# Reading a Histidine- and Arginine-Rich Helix: Binder Edits on HupH

## The problem this surface poses

How do you hold on to a helix that offers a little of everything? Our target is the hydrogenase expression protein HupH from Alteromonadaceae, or perhaps one domain of it. The face in question carries arginines, which want negative partners, and histidines, which can meet either a polar group or a flat greasy one. At one end sit a methionine and a proline, which offer no charge at all. A binder has to decide, position by position, whether to answer with charge, polarity or hydrophobic bulk.

Our binder is a 63-residue miniprotein. The structures and the binding effects in this talk are all computed, not measured, and only experiments could confirm them.

Target sequence: MTEELIFMTSNAEKTGNVMPLLHQIRHALSQLIERQEQTTIDLRRLPLSASEEAQLEAFLGHGEVKADIQALGDTVLIESRYAGVWLEIHYNEDVEIMGKYVHICTCPPIIKSQPEDMVLSLSNIVSDIHSLSHQSSDETAKED

Starting binder: SQAKVEESWGLAEKMVKGRLTVAEGRRMRALVREISADPAYSPQNRYVASLDLKDVEEWLAAQ

A model of the two together, with the target as the first chain:
């Protein structure tokens, strides 16, 4: 991938890369269906003009699912009108695009809960349940 | 040439739709072999052709 990307930038900066990219997506979707292979395309590593990015995004359109993931910067995940094809845009705190990806997958991994976060959540929910049980008892016993 | 690239895309679309004949499959294989191997084609066109080459070879073997 890296060598291919370097080679692409040395040959042409603006060469009508939308059609080949759409056919790459076609192929990736076929592989998802037939072999359950997931593909991620890093759009920022491709020599796409702003006009070509807009063409791609207009072609992909909007499906039924959109997710906003708020962390140190916002991430927007948009299902295209083609099931299995997703657009992910990652912003920094200054609302600058730090990443833009097309995922060909049934469910983009960014929305999955991470195992270590789930372990911490279990500890927290146990503590909060305990506090809730004693809060009811303490509330009854303590009057101001 | 761009015409050969576009022809290969059209044949790949037929393959996905289940409308590709064996003769068309052999034509597609020849096209994508040429495109993927020739540095006169853009890197992106060569890459897509290499992906389609694997697919059409498997498709032909199953016919």
């Amino acid at each position: 991938m890296t060598e291919e990307l370097i080679f692409m930038t040395s040959n042409a900066e603006k060469t009508g890369n939308v059609m080949p990219l759409l056919h790459q997506i076609r192929h990736a979707l076929s592989q998802l269906i037939e072999r359950q292979e997931q593909t991620t395309i890093d759009l920022r590593r491709l020599p796409l003009s702003a006009s070509e990015e807009a063409q791609l995004e207009a072609f992909l359109g909007h499906g039924e699912v959109k997710a906003d993931i708020q962390a140190l910067g916002d991430t927007v995940l948009i299902e295209s009108r083609y099931a299995g094809v997703w657009l992910e845009i990652h912003y920094n705190e200054d609302v600058e695009i730090m990443g833009k990806y097309v995922h060909i997958c049934t469910c983009p991994p960014i929305i999955k809960s991470q195992p270590e976060d789930m372990v911490l959540s279990l500890s927290n929910i146990v503590s909060d349940i305990h506090s809730l049980s004693h809060q009811s008892s303490d509330e009854t016993a303590k009057e101001d | 040439s761009q015409a050969k690239v576009e022809e290969s895309w059209g044949l790949a679309e037929k393959m996905v739709k289940g409308r590709l004949t064996v003769a068309e499959g052999r034509r597609m294989r020849a096209l994508v072999r040429e495109i993927s191997a020739d540095p006169a084609y853009s890197p992106q066109n060569r890459y897509v052709a290499s992906l389609d080459l694997k697919d059409v070879e498997e498709w032909l073997a199953a016919q």

On the target, the helix runs through N17, M19, P20, H23, Q24, R26, H27, S30, Q31, E34 and R35, with P47 contributed by a nearby loop. The binder lays two helices against it. From its first helix, W9 covers M19, P20 and H23, while E13 also rests on H23. From its third, P43 touches the target's M8, Q44 meets P20, Y47 meets Q24, and V48 sits among P20, H23 and Q24. Further along, L51 contacts H27 and also hydrogen-bonds to it through its backbone. D52 pairs with R26, D55 hydrogen-bonds to H27 and Q31, and E58 pairs with R35.

Each edit is made on the working design, meaning the best one so far.

## The first helix, over H23

Trial 1 is E13K, which swaps an acid for a base on the binder's first helix. It is disfavored by the calculation, and the starting design remains the working design. The contact itself survives: glutamate rests on the target's H23 before the edit, and lysine rests there after it. What changes is the charge. A likely reason for the loss is that a positive side chain is poorly placed on a surface that already has R26 close by.

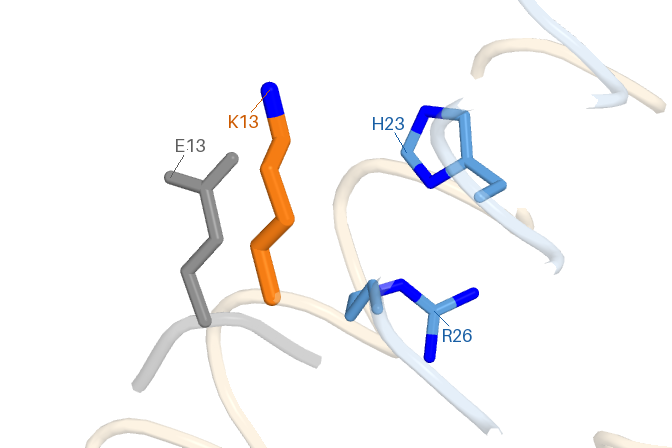
Close-up of E13K, with the old side chain in gray, the new one in orange and the target's H23 and R26 in blue. Here and below, any dashes link polar atoms that lie close in one sampled model; the text counts only contacts that most of the models share.

Trial 2 is E13L, at the same position, with the charge removed altogether. The modelled interaction gets stronger, and E13L is carried forward into the working design. Leucine still sits on H23, just as glutamate did, although V48 on the third helix loses its own contact with that histidine. The gain probably reflects a nonpolar side chain suiting this contact better than a charged one of either sign.

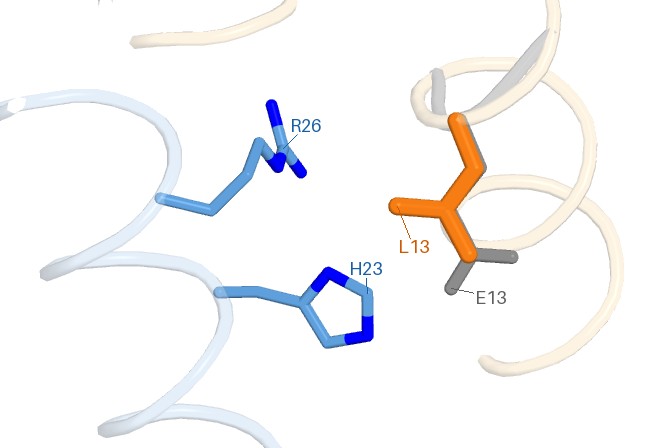
Close-up of E13L, with the old binder laid onto the new pose and the target's H23 and R26 drawn.

## R26, and the methionine–proline end

Trial 3 is D52V, on the binder's third helix. It is predicted to weaken binding greatly, so the working design is unchanged. Aspartate forms a salt bridge with the target's R26. With valine in its place, the model no longer settles on a placement it can trust, so we can't read new contacts from it. The simplest inference is that valine has no charge with which to answer the arginine.

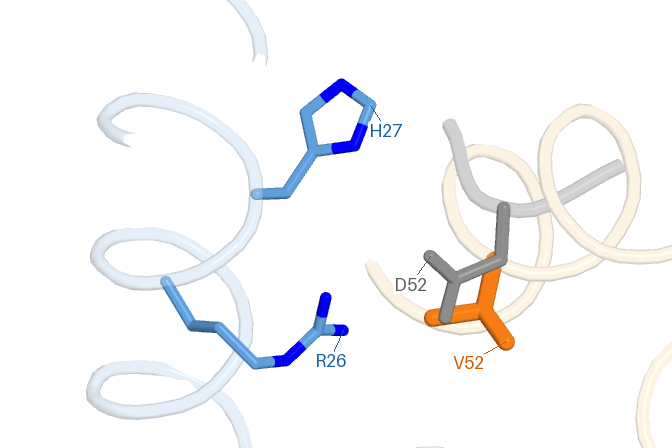
Close-up of D52V, with the target's R26 and H27 drawn.

Trial 4 is W9N, back on the first helix, trading a large aromatic for a small polar side chain. The calculation disfavors it strongly, and tryptophan stays. W9 spreads across M19, P20 and H23 on the target; N9 keeps only H23. Asparagine is probably too small and too polar to replace the hydrophobic cover over the methionine and proline.

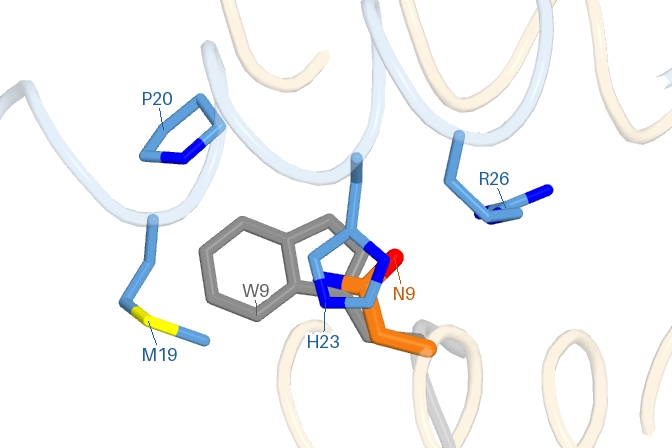
Close-up of W9N, with the target's M19, P20, H23 and R26 drawn.

Trial 5 is D52S, which returns to the position facing R26 with a small, neutral, polar side chain. Binding is again predicted to weaken, plainly but not as severely as with valine, and the edit is dropped. The salt bridge to R26 goes, and serine makes no lasting contact with the target in its place. Being polar is apparently not enough here; the negative charge seems to matter.

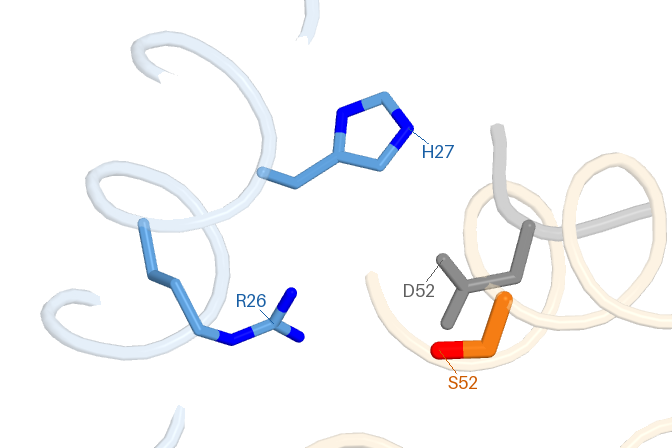
Close-up of D52S, with the target's R26 and H27 drawn.

## Around H27 and S30

Trial 6 is D55F, one helical turn or so beyond D52, replacing an acid with an aromatic ring. It is favored by the calculation, and F55 joins L13 in the working design. In the design it starts from, D55 hydrogen-bonds to the target's H27. Phenylalanine gives up that bond and lies against H27 and S30 instead, while V48 regains its contact with H23. The broad aromatic surface may suit the histidine better than a single polar contact does. So two aspartates on the same helix, D52 and D55, respond quite differently to losing their charge.

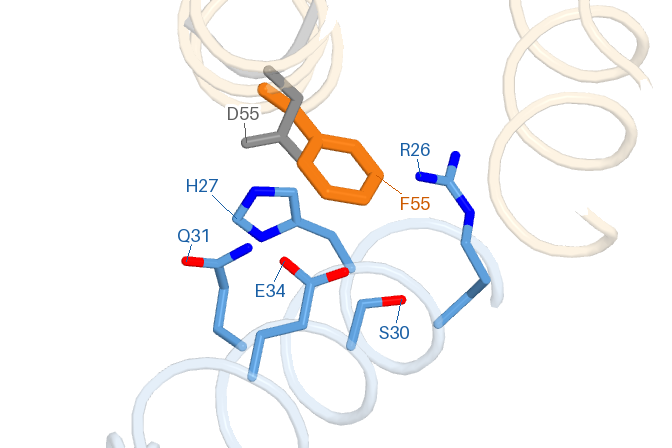
Close-up of D55F, with the target's R26, H27, S30, Q31 and E34 drawn.

Trial 7 is F55L, which keeps the position hydrophobic but removes the ring. The modelled interaction gets weaker, and phenylalanine is retained. Leucine still touches H27 but no longer reaches S30. Its smaller, non-aromatic side chain probably covers less of this patch, so hydrophobicity alone doesn't reproduce what phenylalanine offers.

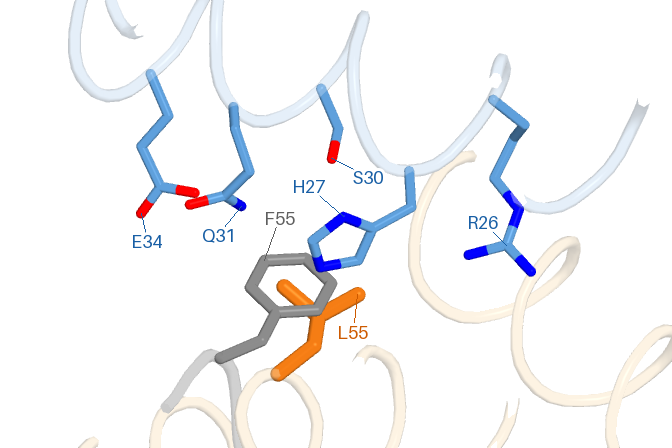
Close-up of F55L, with the target's R26, H27, S30, Q31 and E34 drawn.

Trial 8 is D52L, another hydrophobic side chain at the position facing R26. A large loss is predicted, and D52 stays in place. As with valine, the salt bridge to R26 is given up and the model offers no placement worth reading closely. Leucine is bigger than valine, yet fares no better in kind, which fits the idea that the missing ingredient is charge and not bulk.

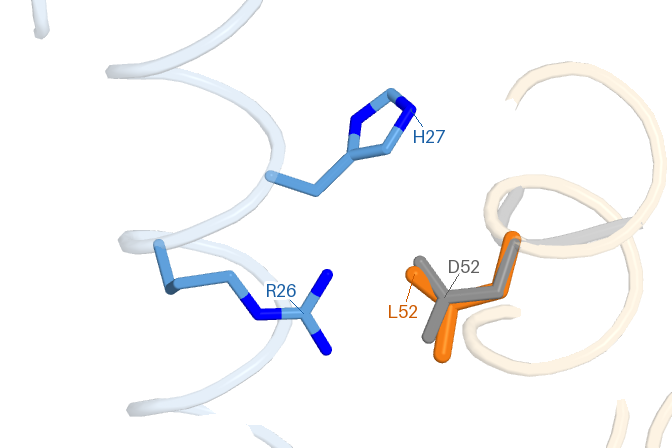
Close-up of D52L, with the variant laid onto the earlier design's pose and the target's R26 and H27 drawn.

## From H23 to R35

Trial 9 is L13M, one flexible hydrophobic side chain for another on the first helix. The calculation sees next to no difference, and leucine is kept. Both residues rest on the target's H23. They are similar in size and both nonpolar, which is probably why the exchange costs so little.

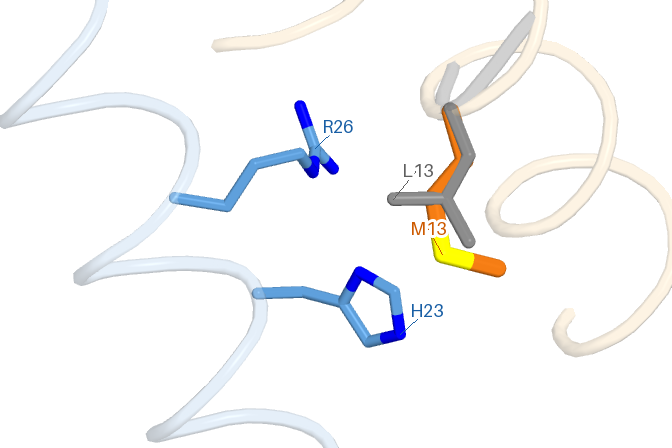
Close-up of L13M, with the target's H23 and R26 drawn.

Trial 10 is E58D, near the far end of the third helix, shortening an acid by one carbon. Predicted binding is essentially level, and glutamate remains in the working design. The salt bridge with the target's R35 is there before and after. The shared negative charge offers a ready explanation, though this comparison can't tell us what losing that charge would cost.

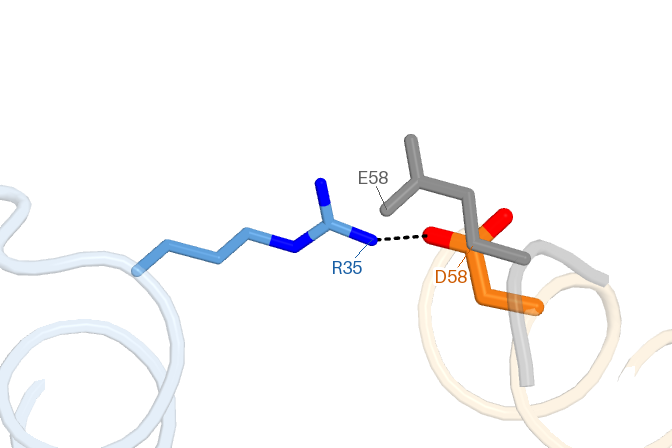
Close-up of E58D, with the target's R35 drawn.

## The prolines, and the middle of the third helix

Trial 11 is Q44E, which changes little in size but adds a negative charge. It is predicted to weaken binding greatly, so Q44 stays. In the working design, glutamine touches N17, P20 and P47 on the target. Glutamate holds no steady contact, and the whole binder is placed differently. A charged group is plausibly a poor match for a spot lined by two prolines, but with the pose itself altered, that reading stays tentative.

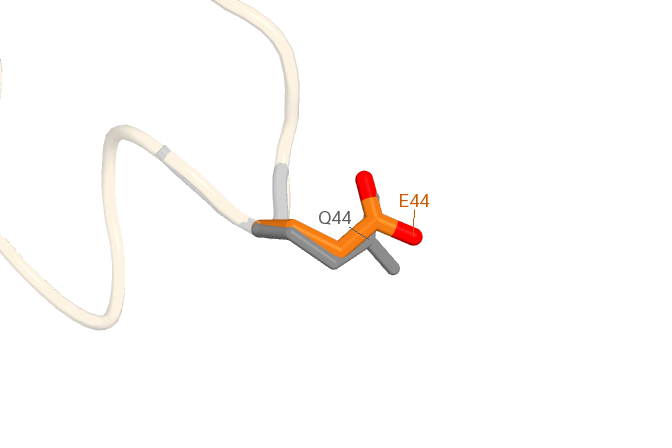
Close-up of Q44E, with the old binder laid onto the new pose and no target residue close enough to be drawn.

Trial 12 is L51M, midway along the third helix. The calculation disfavors it strongly, and leucine is retained. Locally this looks surprising: methionine keeps the contact with H27, keeps the backbone hydrogen bond to it, and even adds Q24. The losses lie next door, where Q44 comes away from P47 and V48 from H23. Methionine's different shape may disturb how its neighbors sit, but the contacts at position 51 alone don't account for so large a drop.

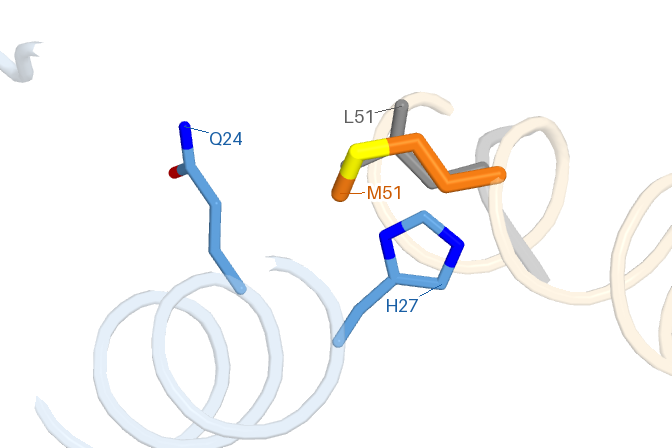
Close-up of L51M, with the target's Q24 and H27 drawn.

Trial 13 is Q44F, an aromatic ring at the position beside the prolines. Predicted binding falls a long way, and glutamine holds its place. The contacts with N17, P20 and P47 can't be traced into the variant, because the model doesn't commit to a reliable arrangement. Phenylalanine is much bulkier than glutamine, so size may be the trouble. A ring that helps at position 55 is no help here.

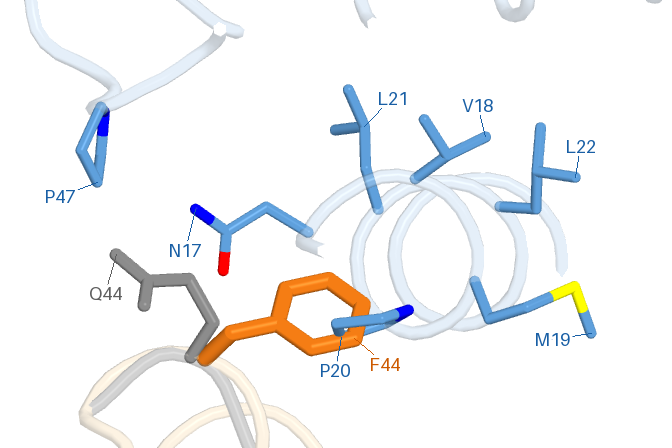
Close-up of Q44F, with the variant laid onto the earlier design's pose and target residues including N17, P20 and P47 drawn.

Trial 14 is F55E, which puts an acid where the ring now sits. The modelled interaction becomes far weaker, and F55 stays. Glutamate touches H27 and hydrogen-bonds to it, but the contact with S30 is gone. Elsewhere, Q44 loses P47, V48 loses H23, and L51 loses its backbone hydrogen bond to H27. One new hydrogen bond evidently doesn't make up for the aromatic surface and the neighboring contacts that disappear with it.

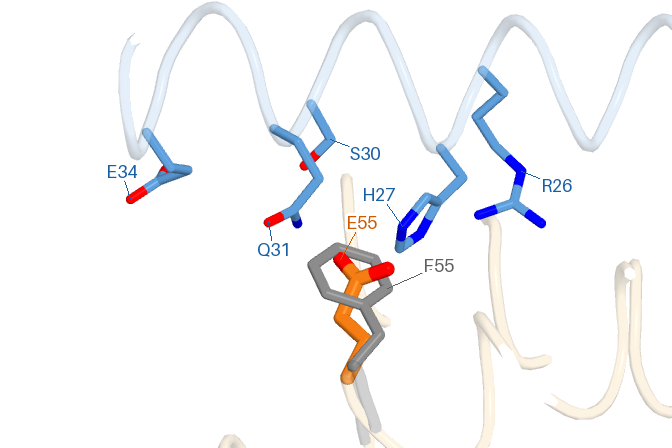
Close-up of F55E, with the target's R26, H27, S30, Q31 and E34 drawn.

Trial 15 is L51R, a long, positively charged side chain in place of leucine. It is heavily disfavored by the calculation, and the working design keeps L51. Leucine's contact with H27 has no dependable counterpart, since the model is unsure where the variant binds. A positive charge this close to H27 and R26 is a likely source of the penalty.

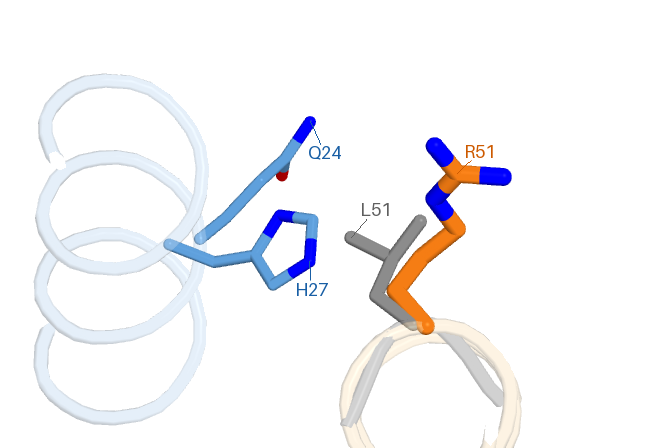
Close-up of L51R, with the variant laid onto the earlier design's pose and the target's Q24 and H27 drawn.

Trial 16 is V48A, a simple trimming of a hydrophobic side chain. A large weakening is predicted, and valine stays. V48 sits among P20, H23 and Q24 on the target; alanine retains only a faint touch on P20. The reason is probably size: alanine is too short to fill the space valine occupies between those residues.

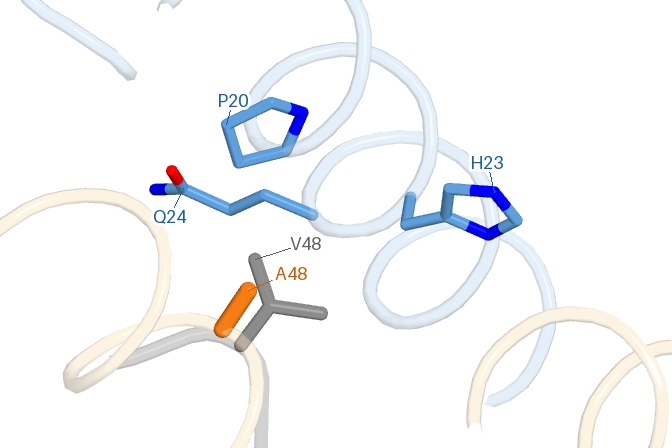
Close-up of V48A, with the target's P20, H23 and Q24 drawn.

## The first helix beside R26

Trial 17 is A12S, which adds a hydroxyl to a small side chain. Binding is predicted to weaken, and alanine is kept. Yet the contacts appear to improve: A12 only grazes the target's R26, whereas S12 hydrogen-bonds to it. The contacts don't explain this result, and it is a useful warning against scoring a design by counting hydrogen bonds.

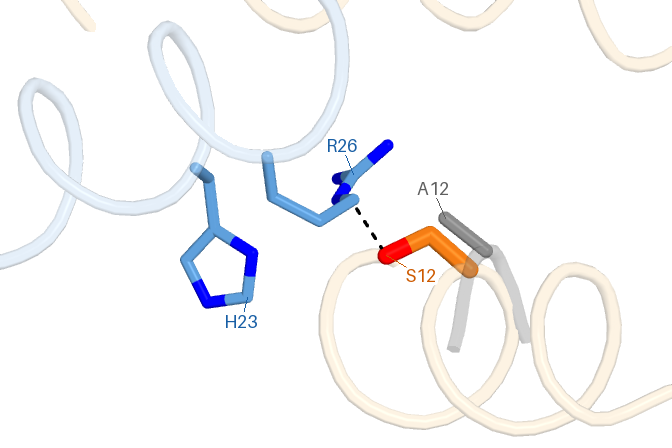
Close-up of A12S, with the target's H23 and R26 drawn.

Trial 18 is L13G, which strips the side chain from the position over H23. The calculation marks it down severely, and L13 remains. Leucine's contact with H23 has nothing to replace it, and the model can't place the variant with confidence. With no side chain, glycine has no hydrophobic surface to offer the histidine.

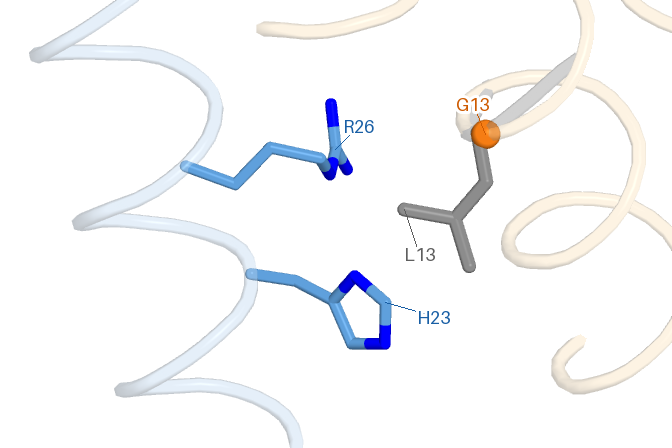
Close-up of L13G, with the target's H23 and R26 drawn.

Trial 19 is A12G, removing a single methyl group. It is predicted to weaken binding greatly, so A12 stays. Both residues make the same slight contact with R26, so the interface gives no account of why the drop is so large.

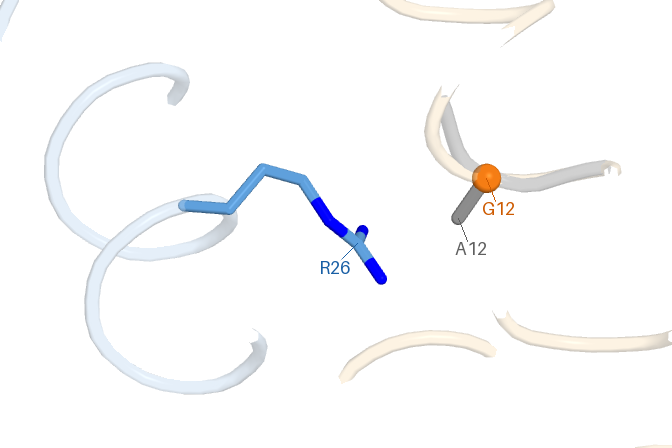
Close-up of A12G, with the old binder laid onto the new pose and the target's R26 drawn.

## What this target wants from a binder

The best design overall is the start plus E13L/D55F, and it is predicted to bind far better than the start does.

Final binder: SQAKVEESWGLALKMVKGRLTVAEGRRMRALVREISADPAYSPQNRYVASLDLKFVEEWLAAQ

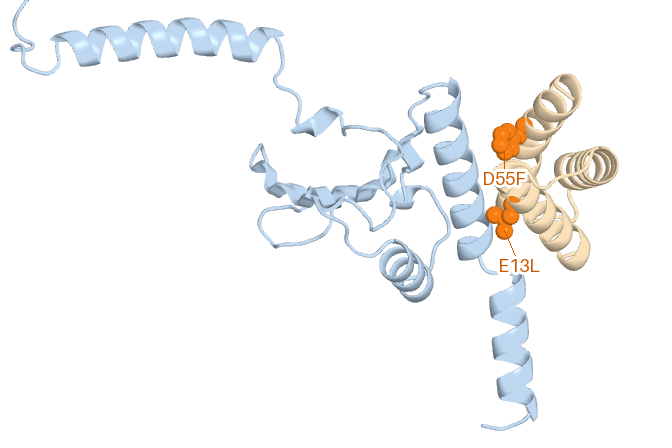
The whole final complex, with the target in pale blue, the binder in pale orange and the side chains that differ from the start as orange spheres.

The predictions favor a division of labor. Over H23, position 13 wants a medium-sized hydrophobic side chain: leucine and methionine come out level, while glutamate, lysine and glycine all trail leucine. W9 covers M19, P20 and H23, and small, polar asparagine is a poor substitute. V48 needs more bulk than alanine provides.

Charge belongs where an arginine can answer it. D52 facing R26 is the clearest case, since valine, leucine and serine all lose the salt bridge and all fare worse. At position 58, either acid serves R35 about equally well; no neutral side chain is tested there.

Against H27 and S30, position 55 favors phenylalanine over aspartate, leucine and glutamate. Position 51 favors leucine, with both methionine and arginine much worse, though the methionine result isn't fully explained. Position 44, beside P20 and P47, favors neutral, polar glutamine over a charge or a bulky ring. Position 12 favors alanine over serine and glycine, for reasons the contacts don't show.

What the predictions advise against is positive charge near R26 and H27, trimming the hydrophobic contacts, and trading a well-fitted side chain for one extra hydrogen bond. Y47 and P43 are never varied, so their importance remains open.